# Editing a minibinder against a peptidyl-prolyl cis-trans isomerase

Target, a peptidyl-prolyl cis-trans isomerase: MTQAKAGDTLHLHYTGKLDDGSVFDSSQGREPLSFTLGSGQIIPGLDKGVTGMEEGEKRTVRVEPEEAYGEHHPERMQAVDRANIPDDIPTEPGTQLQVQTQDGQTVNVTVAEANEKELVLDANHPLAGKALTFDVELVKIDA

Starting binder, 72 residues: SSAAYEAMLRALRERFGLSPDEAERKLRELIRRQRRGEREAMYELAALLLIAFGPAGRIRPSRYMEEYFRIQ

Predicted complex (target, then binder):
């Protein structure tokens, strides 16, 4: 049986979950993800975790933050005055916002905290500092 | 832009306590890393922009997790 190795193109179905059980991404209902193993096209921990799989194999792969999206950096968070925030947008923690700076650039943030006076905006990747668990199925190997 | 560059230098000096020379070196290195496609530099620069300029009142919901292929 052929095993997935560096240089192979893999077709993979996946479901990614956080420790609280919530799903952050899935190929369900879409074409399998296609990528070249060992090429840096996917996060390192998943690349390592699917190496050696055979076609049709299912596997659960745990990826720690340092092999996914890195650690969370608290210095990338910024408290902002709620007066600067339109009343008609959602601001509960976890809300993803696009913030335009004064010079016209766009920054993607997540609301980390919210109260009546302030929001704490988080410019980290939403998955920074999170361990990820992938349920994967190797659909096809194009060696 | 020149204005964004100067504002980020100011933030590095004032919020992060860097000397003028340290701030210049830090910022130039961040920009080089971002241009090479390094994700960490991209997020560090985004945070610096947020700190330097703050929200300008143009804020809207984002679905950037859906717009970025997370495992690619």
């Amino acid at each position: 049986m052929t095993q997935a190795k560096a240089g192979d193109t893999l077709h993979l179905h996946y479901t990614g979950k956080l420790d609280d059980g919530s799903v952050f991404d899935s190929s369900q209902g879409r074409e399998p993800l296609s990528f070249t193993l060992g090429s840096g096209q996917i996060i390192p921990g998943l690349d390592k975790g699917v190496t050696g799989m055979e076609e049709g194999e299912k596997r659960t792969v745990r990826v720690e933050p340092e092999e996914a999206y890195g650690e969370h950096h608290p210095e990338r968070m910024q408290a902002v005055d709620r007066a600067n925030i339109p009343d008609d947008i959602p601001t509960e923690p976890g809300t993803q916002l696009q913030v335009q700076t004064q010079d016209g650039q766009t920054v993607n943030v997540t609301v980390a905290e919210a109260n009546e006076k302030e929001l704490v905006l988080d410019a980290n990747h939403p998955l920074a500092g999170k361990a990820l668990t992938f349920d994967v199925e190797l659909v096809k190997i194009d060696a | 832009s020149s204005a964004a560059y100067e504002a980020m230098l100011r933030a590095l000096r004032e919020r992060f306590g860097l000397s003028p020379d340290e701030a210049e070196r830090k910022l130039r290195e961040l920009i080089r890393r971002q241009r090479r496609g390094e994700r960490e530099a991209m997020y560090e620069l985004a945070a610096l922009l947020l700190i330097a300029f703050g929200p300008a009142g143009r804020i809207r919901p984002s679905r950037y997790m859906e717009e970025y292929f997370r495992i690619q």

Every structure and outcome here was computed, and none came from a binding measurement.

In the starting model, the binder's first and third helices lay against target Glu75 to Gln78. A short binder strand and the following loop paired with the backbone of target Gln96 to Gln100. The binder's C-terminal end reached a hydrophobic pocket around target Tyr14, Leu33 and Phe134. This design served as the initial lead.

## Step 1: Glu44→Asp/Leu50→Asn

This variant was scored against the current lead, and its predicted binding was judged far worse. Binder Glu44 had formed a salt bridge with target Arg76, while binder Leu50 had rested against target Gln78 and Leu121. The variant could not be placed reliably. A polar amide may have suited the leucine's partly hydrophobic site poorly, but this step did not separate the edits.

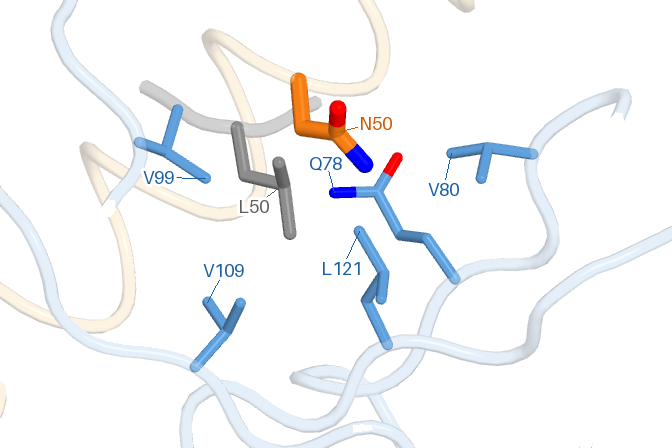
Leu50→Asn near target Gln78, Val109 and Leu121, with the old side chain gray, the new one orange and target residues blue. These views use one predicted model apiece and draw its polar contacts as dashes; a bond that most other predictions lack is treated as absent in the text.

## Step 2: Glu40→Trp

The Glu40→Trp variant was predicted to bind far less tightly than the current lead. Glu40, in the binder's third helix, had also paired with target Arg76. No dependable binding mode emerged with tryptophan, plausibly because a bulky neutral ring could not replace that charge pairing.

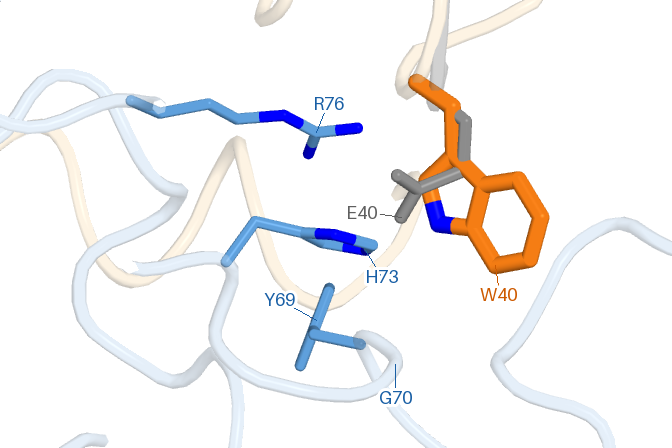
Glu40→Trp, overlaid on the earlier pose, near target Tyr69, His73 and Arg76.

## Step 3: Ile71→Val

The computed effect of Ile71→Val on binding was essentially null. Binder Ile71 had touched target Tyr14, Leu33, Leu46 and Phe134 and made a backbone hydrogen bond with target Ile43. The smaller valine kept only the Leu33 contact. The contacts did not explain why this cost so little, and the edit was not kept.

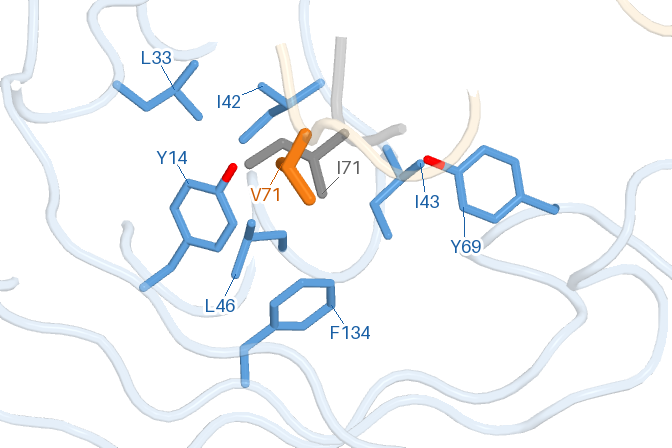
Ile71→Val among target Tyr14, Leu33, Ile43, Leu46 and Phe134.

## Step 4: Ser62→Glu/Gln72→Phe

In predicted binding, this pair was neither a gain nor a loss. Binder Ser62 had bonded to the backbone of target Gln96 and touched Leu97, whereas glutamate lay against target Gln98. At the binder's terminus, Gln72 had met target Leu33, while phenylalanine only grazed target Gln41, Ile42 and Tyr69. The edits may have been individually mild or may have offset each other. The current lead stood.

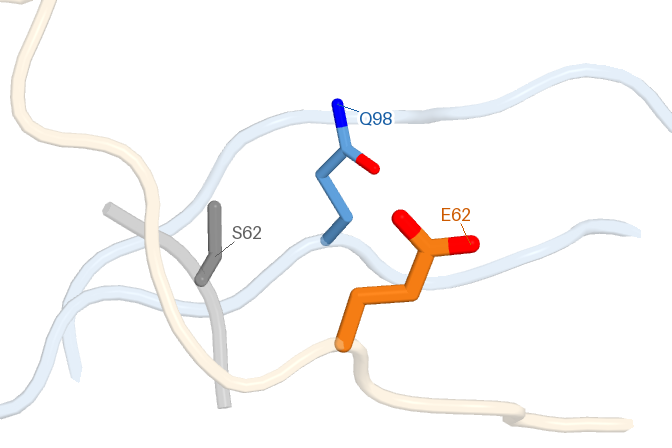
Ser62→Glu beside target Gln98, with the old binder overlaid on the new pose.

## Step 5: Ala47→Gly/Ile59→His

For this variant, modelled binding strength shrank sharply. Binder Ala47 had touched target Arg76, and binder Ile59 had reached from the strand into a hydrophobic patch including target Ile85, Leu97 and Val99. No convincing complex formed. Glycine can loosen a helix and histidine is polar for such a patch, so either could have been responsible.

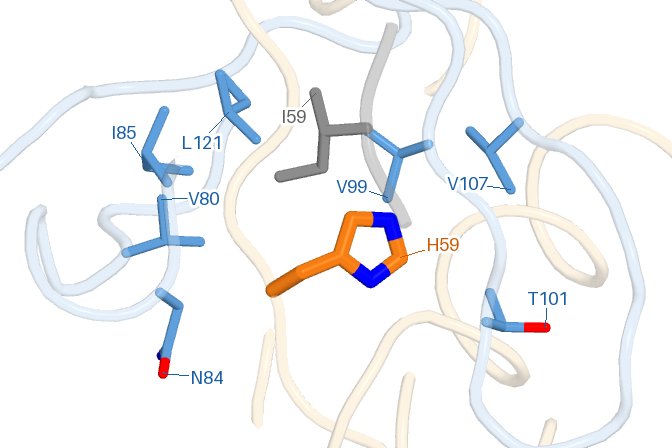
Ile59→His, overlaid on the earlier pose, near target Val80, Ile85 and Val99.

## Step 6: Ala3→Arg/Ile71→Leu

This pair was expected to strengthen the complex, and the variant became the current lead. Binder Ala3 had lacked a steady partner, whereas arginine reached target Asp103. Binder Leu71 retained the isoleucine's pocket contacts and backbone bond and added target Ile42. Binder Arg60 also settled against target Gln98. Charge complementarity or a closer pocket fit could have helped, but neither edit was tested alone.

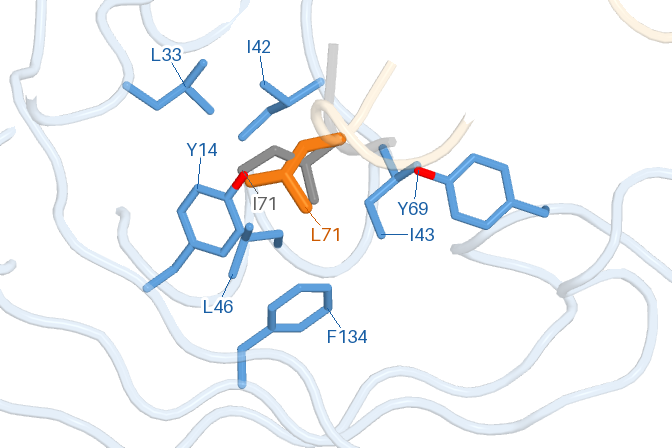
Ile71→Leu among target Tyr14, Leu33, Ile42, Leu46 and Phe134.

## Step 7: Ile51→Pro/Ser62→Pro

Scored against the current lead, this variant's predicted binding was far worse. Binder Ile51 had leaned on target Gln78, and binder Ser62 had paired with the backbone of target Gln96. The variant's placement was uncertain. Proline lacks a backbone amide hydrogen and restricts the chain, so it may have disrupted the third helix, the loop pairing or both.

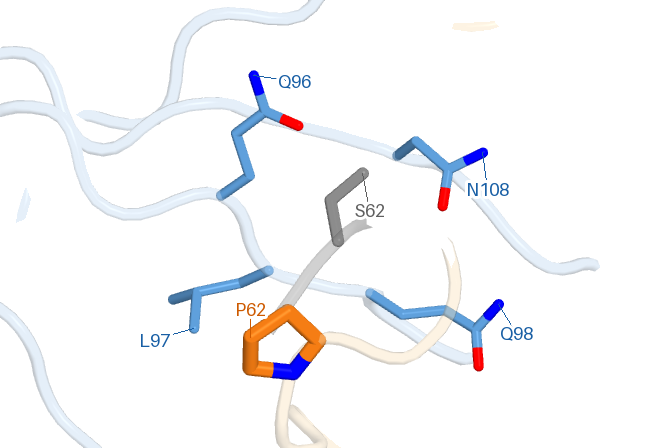
Ser62→Pro near target Gln96, Leu97, Gln98 and Asn108.

## Step 8: Ile51→Lys

The Ile51→Lys variant was modelled as binding less tightly than the current lead. Lysine only brushed target Gln78, where isoleucine had sat firmly. Binder Arg15 lost its hydrogen bond to that glutamine, and binder Phe16 left target Glu75. The long, charged side chain appeared to disturb the first helix's contacts.

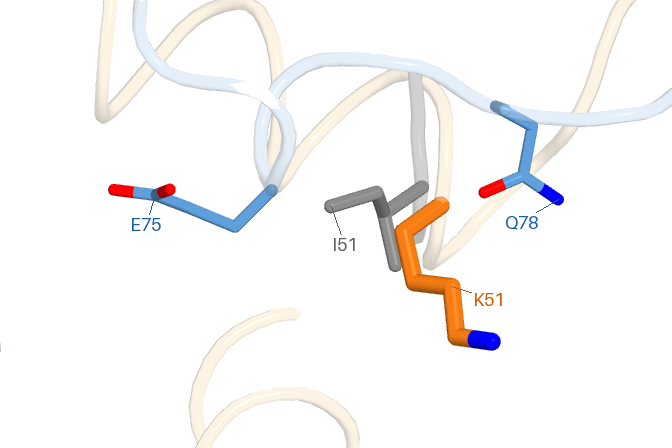
Ile51→Lys beside target Glu75 and Gln78.

## Step 9: Pro55→Leu

The predicted effect of Pro55→Leu on binding was strongly unfavorable. Binder Pro55 had touched target Val80, and leucine kept that contact while adding target Val99 and Leu121. Farther away, binder Phe69 lost target His125. The contacts did not account for so large a loss, though proline's rigidity may have shaped the loop leading into the strand.

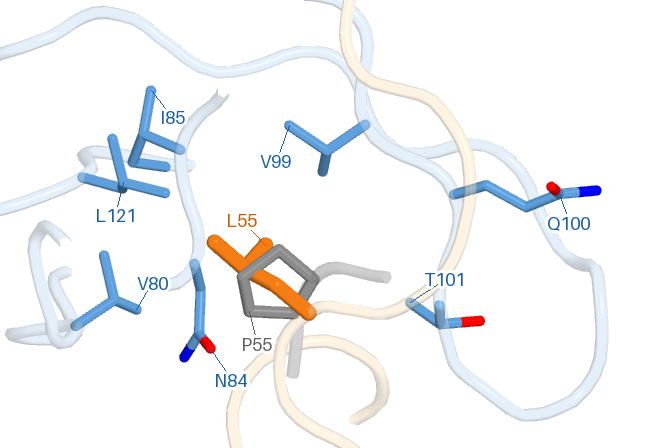
Pro55→Leu near target Val80, Val99 and Leu121.

## Step 10: Gln72→Ile

In computed binding, Gln72→Ile was a setback from the current lead. The binder's last residue traded faint contacts with target Gln41 and Tyr69 for faint ones with Tyr14, Asp25 and Leu33. Binder Leu71 lost target Tyr14 and Leu46 and its backbone bond to Ile43, suggesting that a hydrophobic neighbor had partly displaced it.

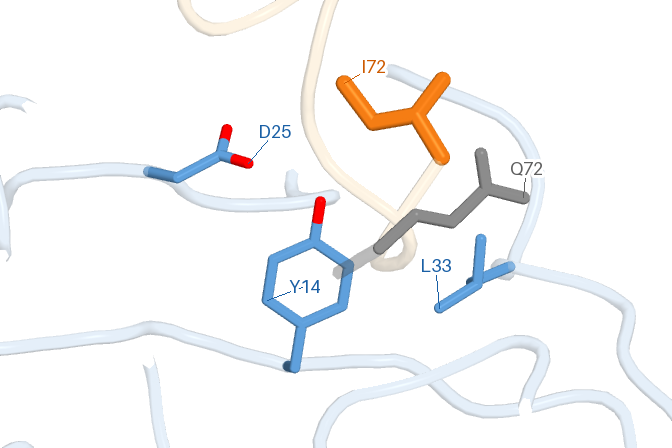
Gln72→Ile near target Tyr14, Asp25 and Leu33, with the old binder overlaid on the new pose.

## Step 11: Glu44→Asp

For the Glu44→Asp variant, predicted binding strength grew, and the edit was carried forward. Aspartate kept the salt bridge with target Arg76 despite lying near the like-charged target Glu75. Binder Glu40 gained a hydrogen bond to target His73 and a backbone-mediated one to Arg76, which binder Tyr43 now also touched. The shorter acid may have seated the helix more closely. In hindsight, Leu50→Asn was the likelier cause of the loss in step 1.

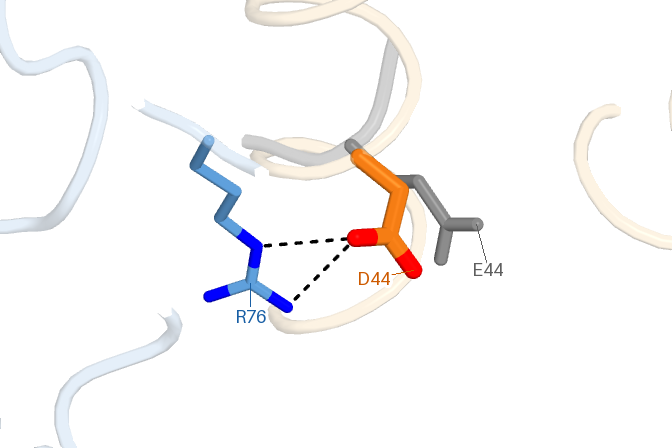
Glu44→Asp beside target Arg76.

## Step 12: Ile59→Gln

Ile59→Gln was expected to weaken the complex greatly. Binder Ile59 had nestled among target Ile85, Leu97 and Val99, and with glutamine no trustworthy arrangement was found. This single edit suggested that the patch needed a nonpolar side chain, consistent with the histidine variant in step 5.

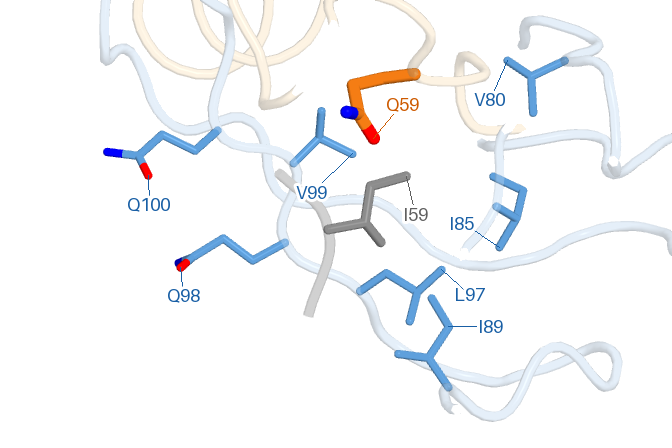
Ile59→Gln, overlaid on the earlier pose, near target Ile85, Ile89, Leu97 and Val99.

## Step 13: Tyr43→Phe/Leu50→Ser

Against the current lead, this variant's computed binding was judged far worse. Binder Tyr43 had contacted target Arg76, Asn124 and His125, and binder Leu50 had covered target Gln78, Val109 and Leu121. The variant had no well-defined position. A polar replacement for Leu50 was again suspect, although loss of the tyrosine hydroxyl could also have mattered.

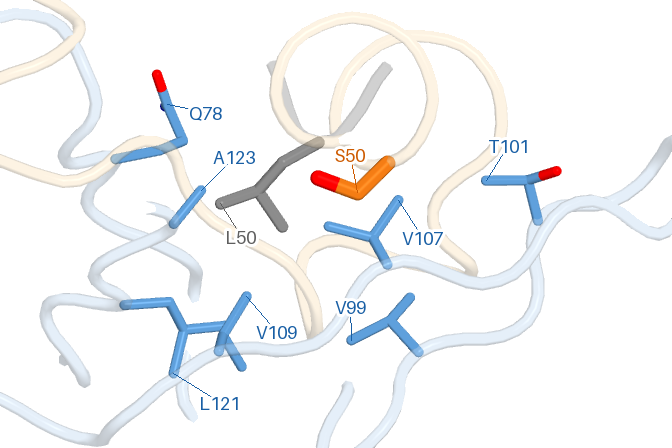
Leu50→Ser, overlaid on the earlier pose, near target Gln78, Val109 and Leu121.

## Step 14: Glu40→Tyr/Arg58→Tyr

This variant was predicted to bind far less tightly than the current lead. Binder Glu40 had engaged target His73 and Arg76, and binder Arg58 had paired with the backbone of target Gln100. No reliable complex emerged. The result echoed the aromatic replacement of Glu40 in step 2, though the strand edit may have contributed.

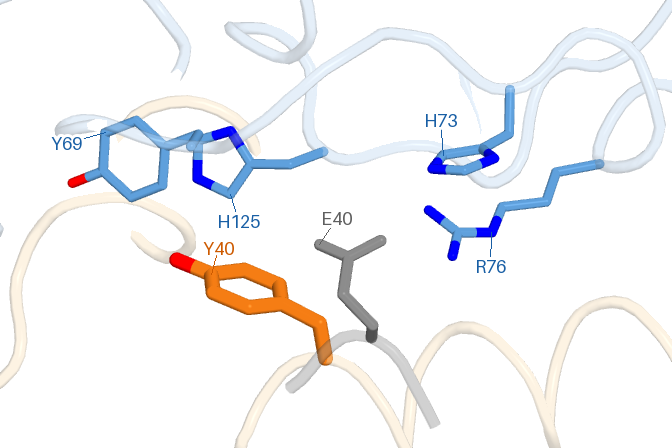
Glu40→Tyr, overlaid on the earlier pose, near target His73, Arg76 and His125.

## Step 15: Glu66→Ala

The modelled effect of Glu66→Ala on binding was about null. Neither side chain at this position in the binder's fourth helix held a steady target contact, which probably explained the tolerance. Binder Arg60 gained a hydrogen bond to target Gln100, while binder Tyr64 lost contacts including target Val109 and Pro126. The edit was not kept.

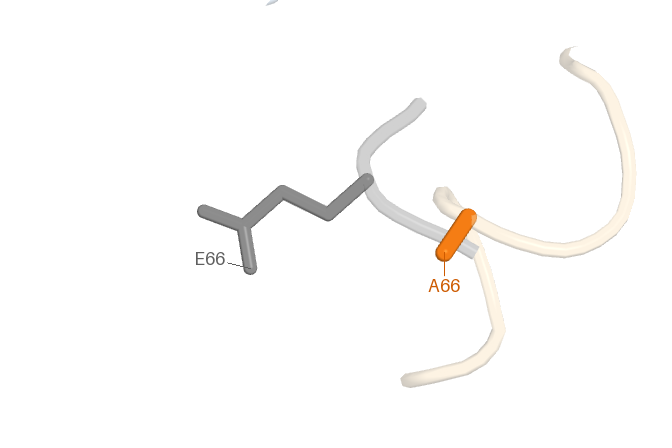
Glu66→Ala, with no target residue near enough to draw.

## Step 16: Ala11→Val

In predicted binding, Ala11→Val neither improved on the current lead nor fell behind it. This position in the binder's first helix had no lasting target contact before or after, so the extra bulk seemed to matter little. Contacts elsewhere showed both gains and losses, and alanine was retained.

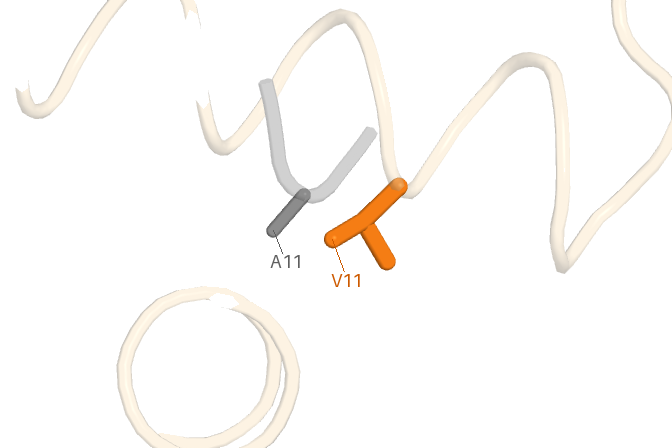
Ala11→Val, with no target residue within drawing range.

## Step 17: Ile51→Lys

With Ile51→Lys, now tried on the lead carrying Asp44, computed binding strength shrank. Lysine maintained contact with target Gln78 this time. However, binder Arg15 lost its hydrogen bonds to target Met77 and Gln78, and binder Phe16 again left target Glu75. As in step 8, the cost appeared to fall on neighboring contacts.

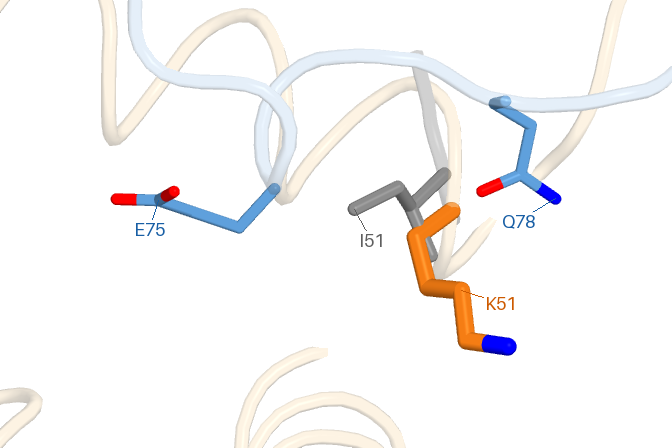
Ile51→Lys near target Glu75 and Gln78.

## Step 18: Ser1→Phe/Ser62→Trp

This pair was expected to weaken the complex. Phenylalanine gave up the hydrogen bond from binder Ser1 to target Asp103. Binder Trp62 kept the backbone bond to target Gln96, but its packing shifted from that residue to target Asn108. Binder Leu49, Leu50 and Tyr64 lost target Val107, Val109 and Asn108, respectively. These losses may have outweighed gains elsewhere, but could not be assigned to either edit.

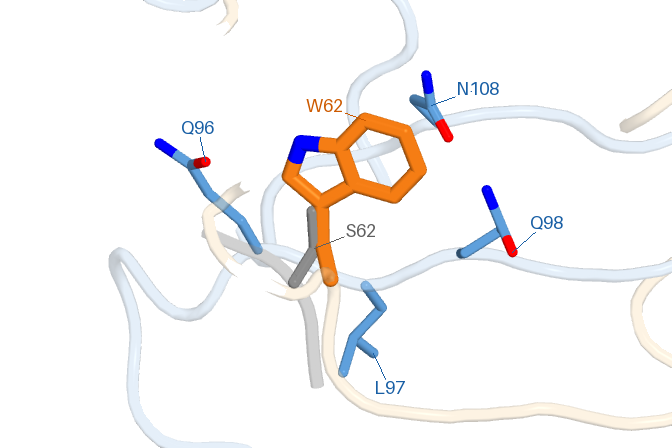
Ser62→Trp near target Gln96, Leu97, Gln98 and Asn108.

## Step 19: Arg15→Val

When Arg15→Val was scored against the current lead, its predicted binding was far worse. Binder Arg15 had hydrogen-bonded to target Gln78 and the backbone of target Met77. The variant could not be positioned with confidence, probably because valine's side chain had neither the reach nor the donors for those bonds.

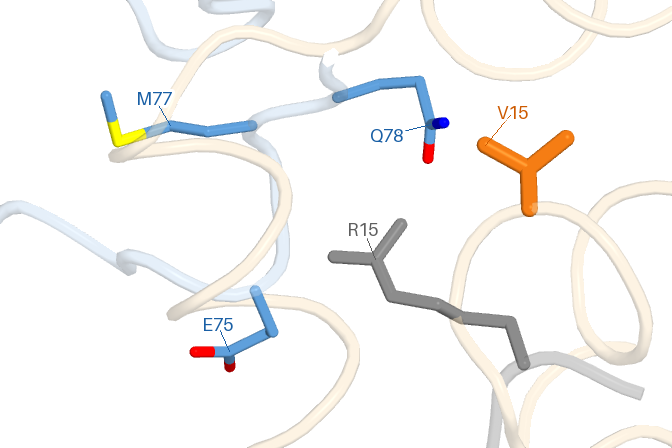
Arg15→Val, overlaid on the earlier pose, near target Glu75, Met77 and Gln78.

## Final design: Ala3→Arg/Glu44→Asp/Ile71→Leu

The best design overall: SSRAYEAMLRALRERFGLSPDEAERKLRELIRRQRRGEREAMYDLAALLLIAFGPAGRIRPSRYMEEYFRLQ

It combined the edits of steps 6 and 11 and was predicted to bind far better than the start, with a confidently modelled interface. Binder Arg3 and Leu71 were not among its steady contacts, and binder Phe69 lay against target Tyr14, Phe24 and Phe134, so the explanation for step 6 remained tentative.

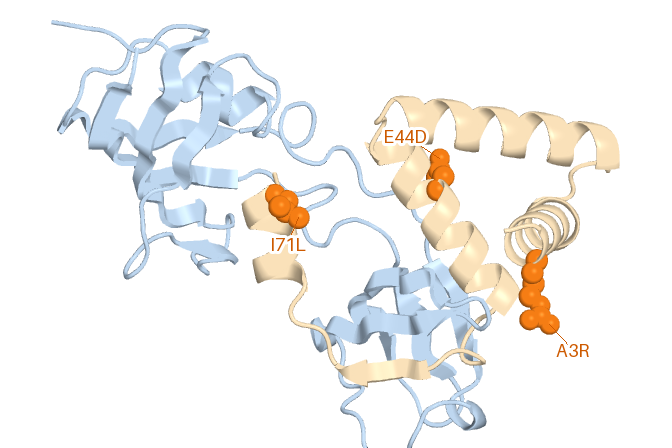
The final complex, with the target pale blue, the binder pale orange and the side chains changed from the start as orange spheres.

## What this target wanted from a binder

The predictions favored acidic side chains facing target Arg76: glutamate at binder position 40 and aspartate at 44. They also favored binder Arg15 as a hydrogen-bond donor to target Met77 and Gln78, with isoleucine rather than lysine at binder position 51.

Aliphatic side chains were preferred at binder position 59, facing target Ile85, Leu97 and Val99, and probably at 50, facing target Val109 and Leu121, although Leu50 was never edited alone. Proline was preferred to leucine at binder position 55, ahead of the backbone pairing with target Gln96 to Gln100. Binder positions 11 and 66 tolerated the changes tried, and 71 accepted valine or, alongside Arg3, leucine.

The predictions argued against aromatic residues at binder position 40, polar ones at 50 or 59, valine at 15, isoleucine at 72, and prolines introduced together at 51 and 62.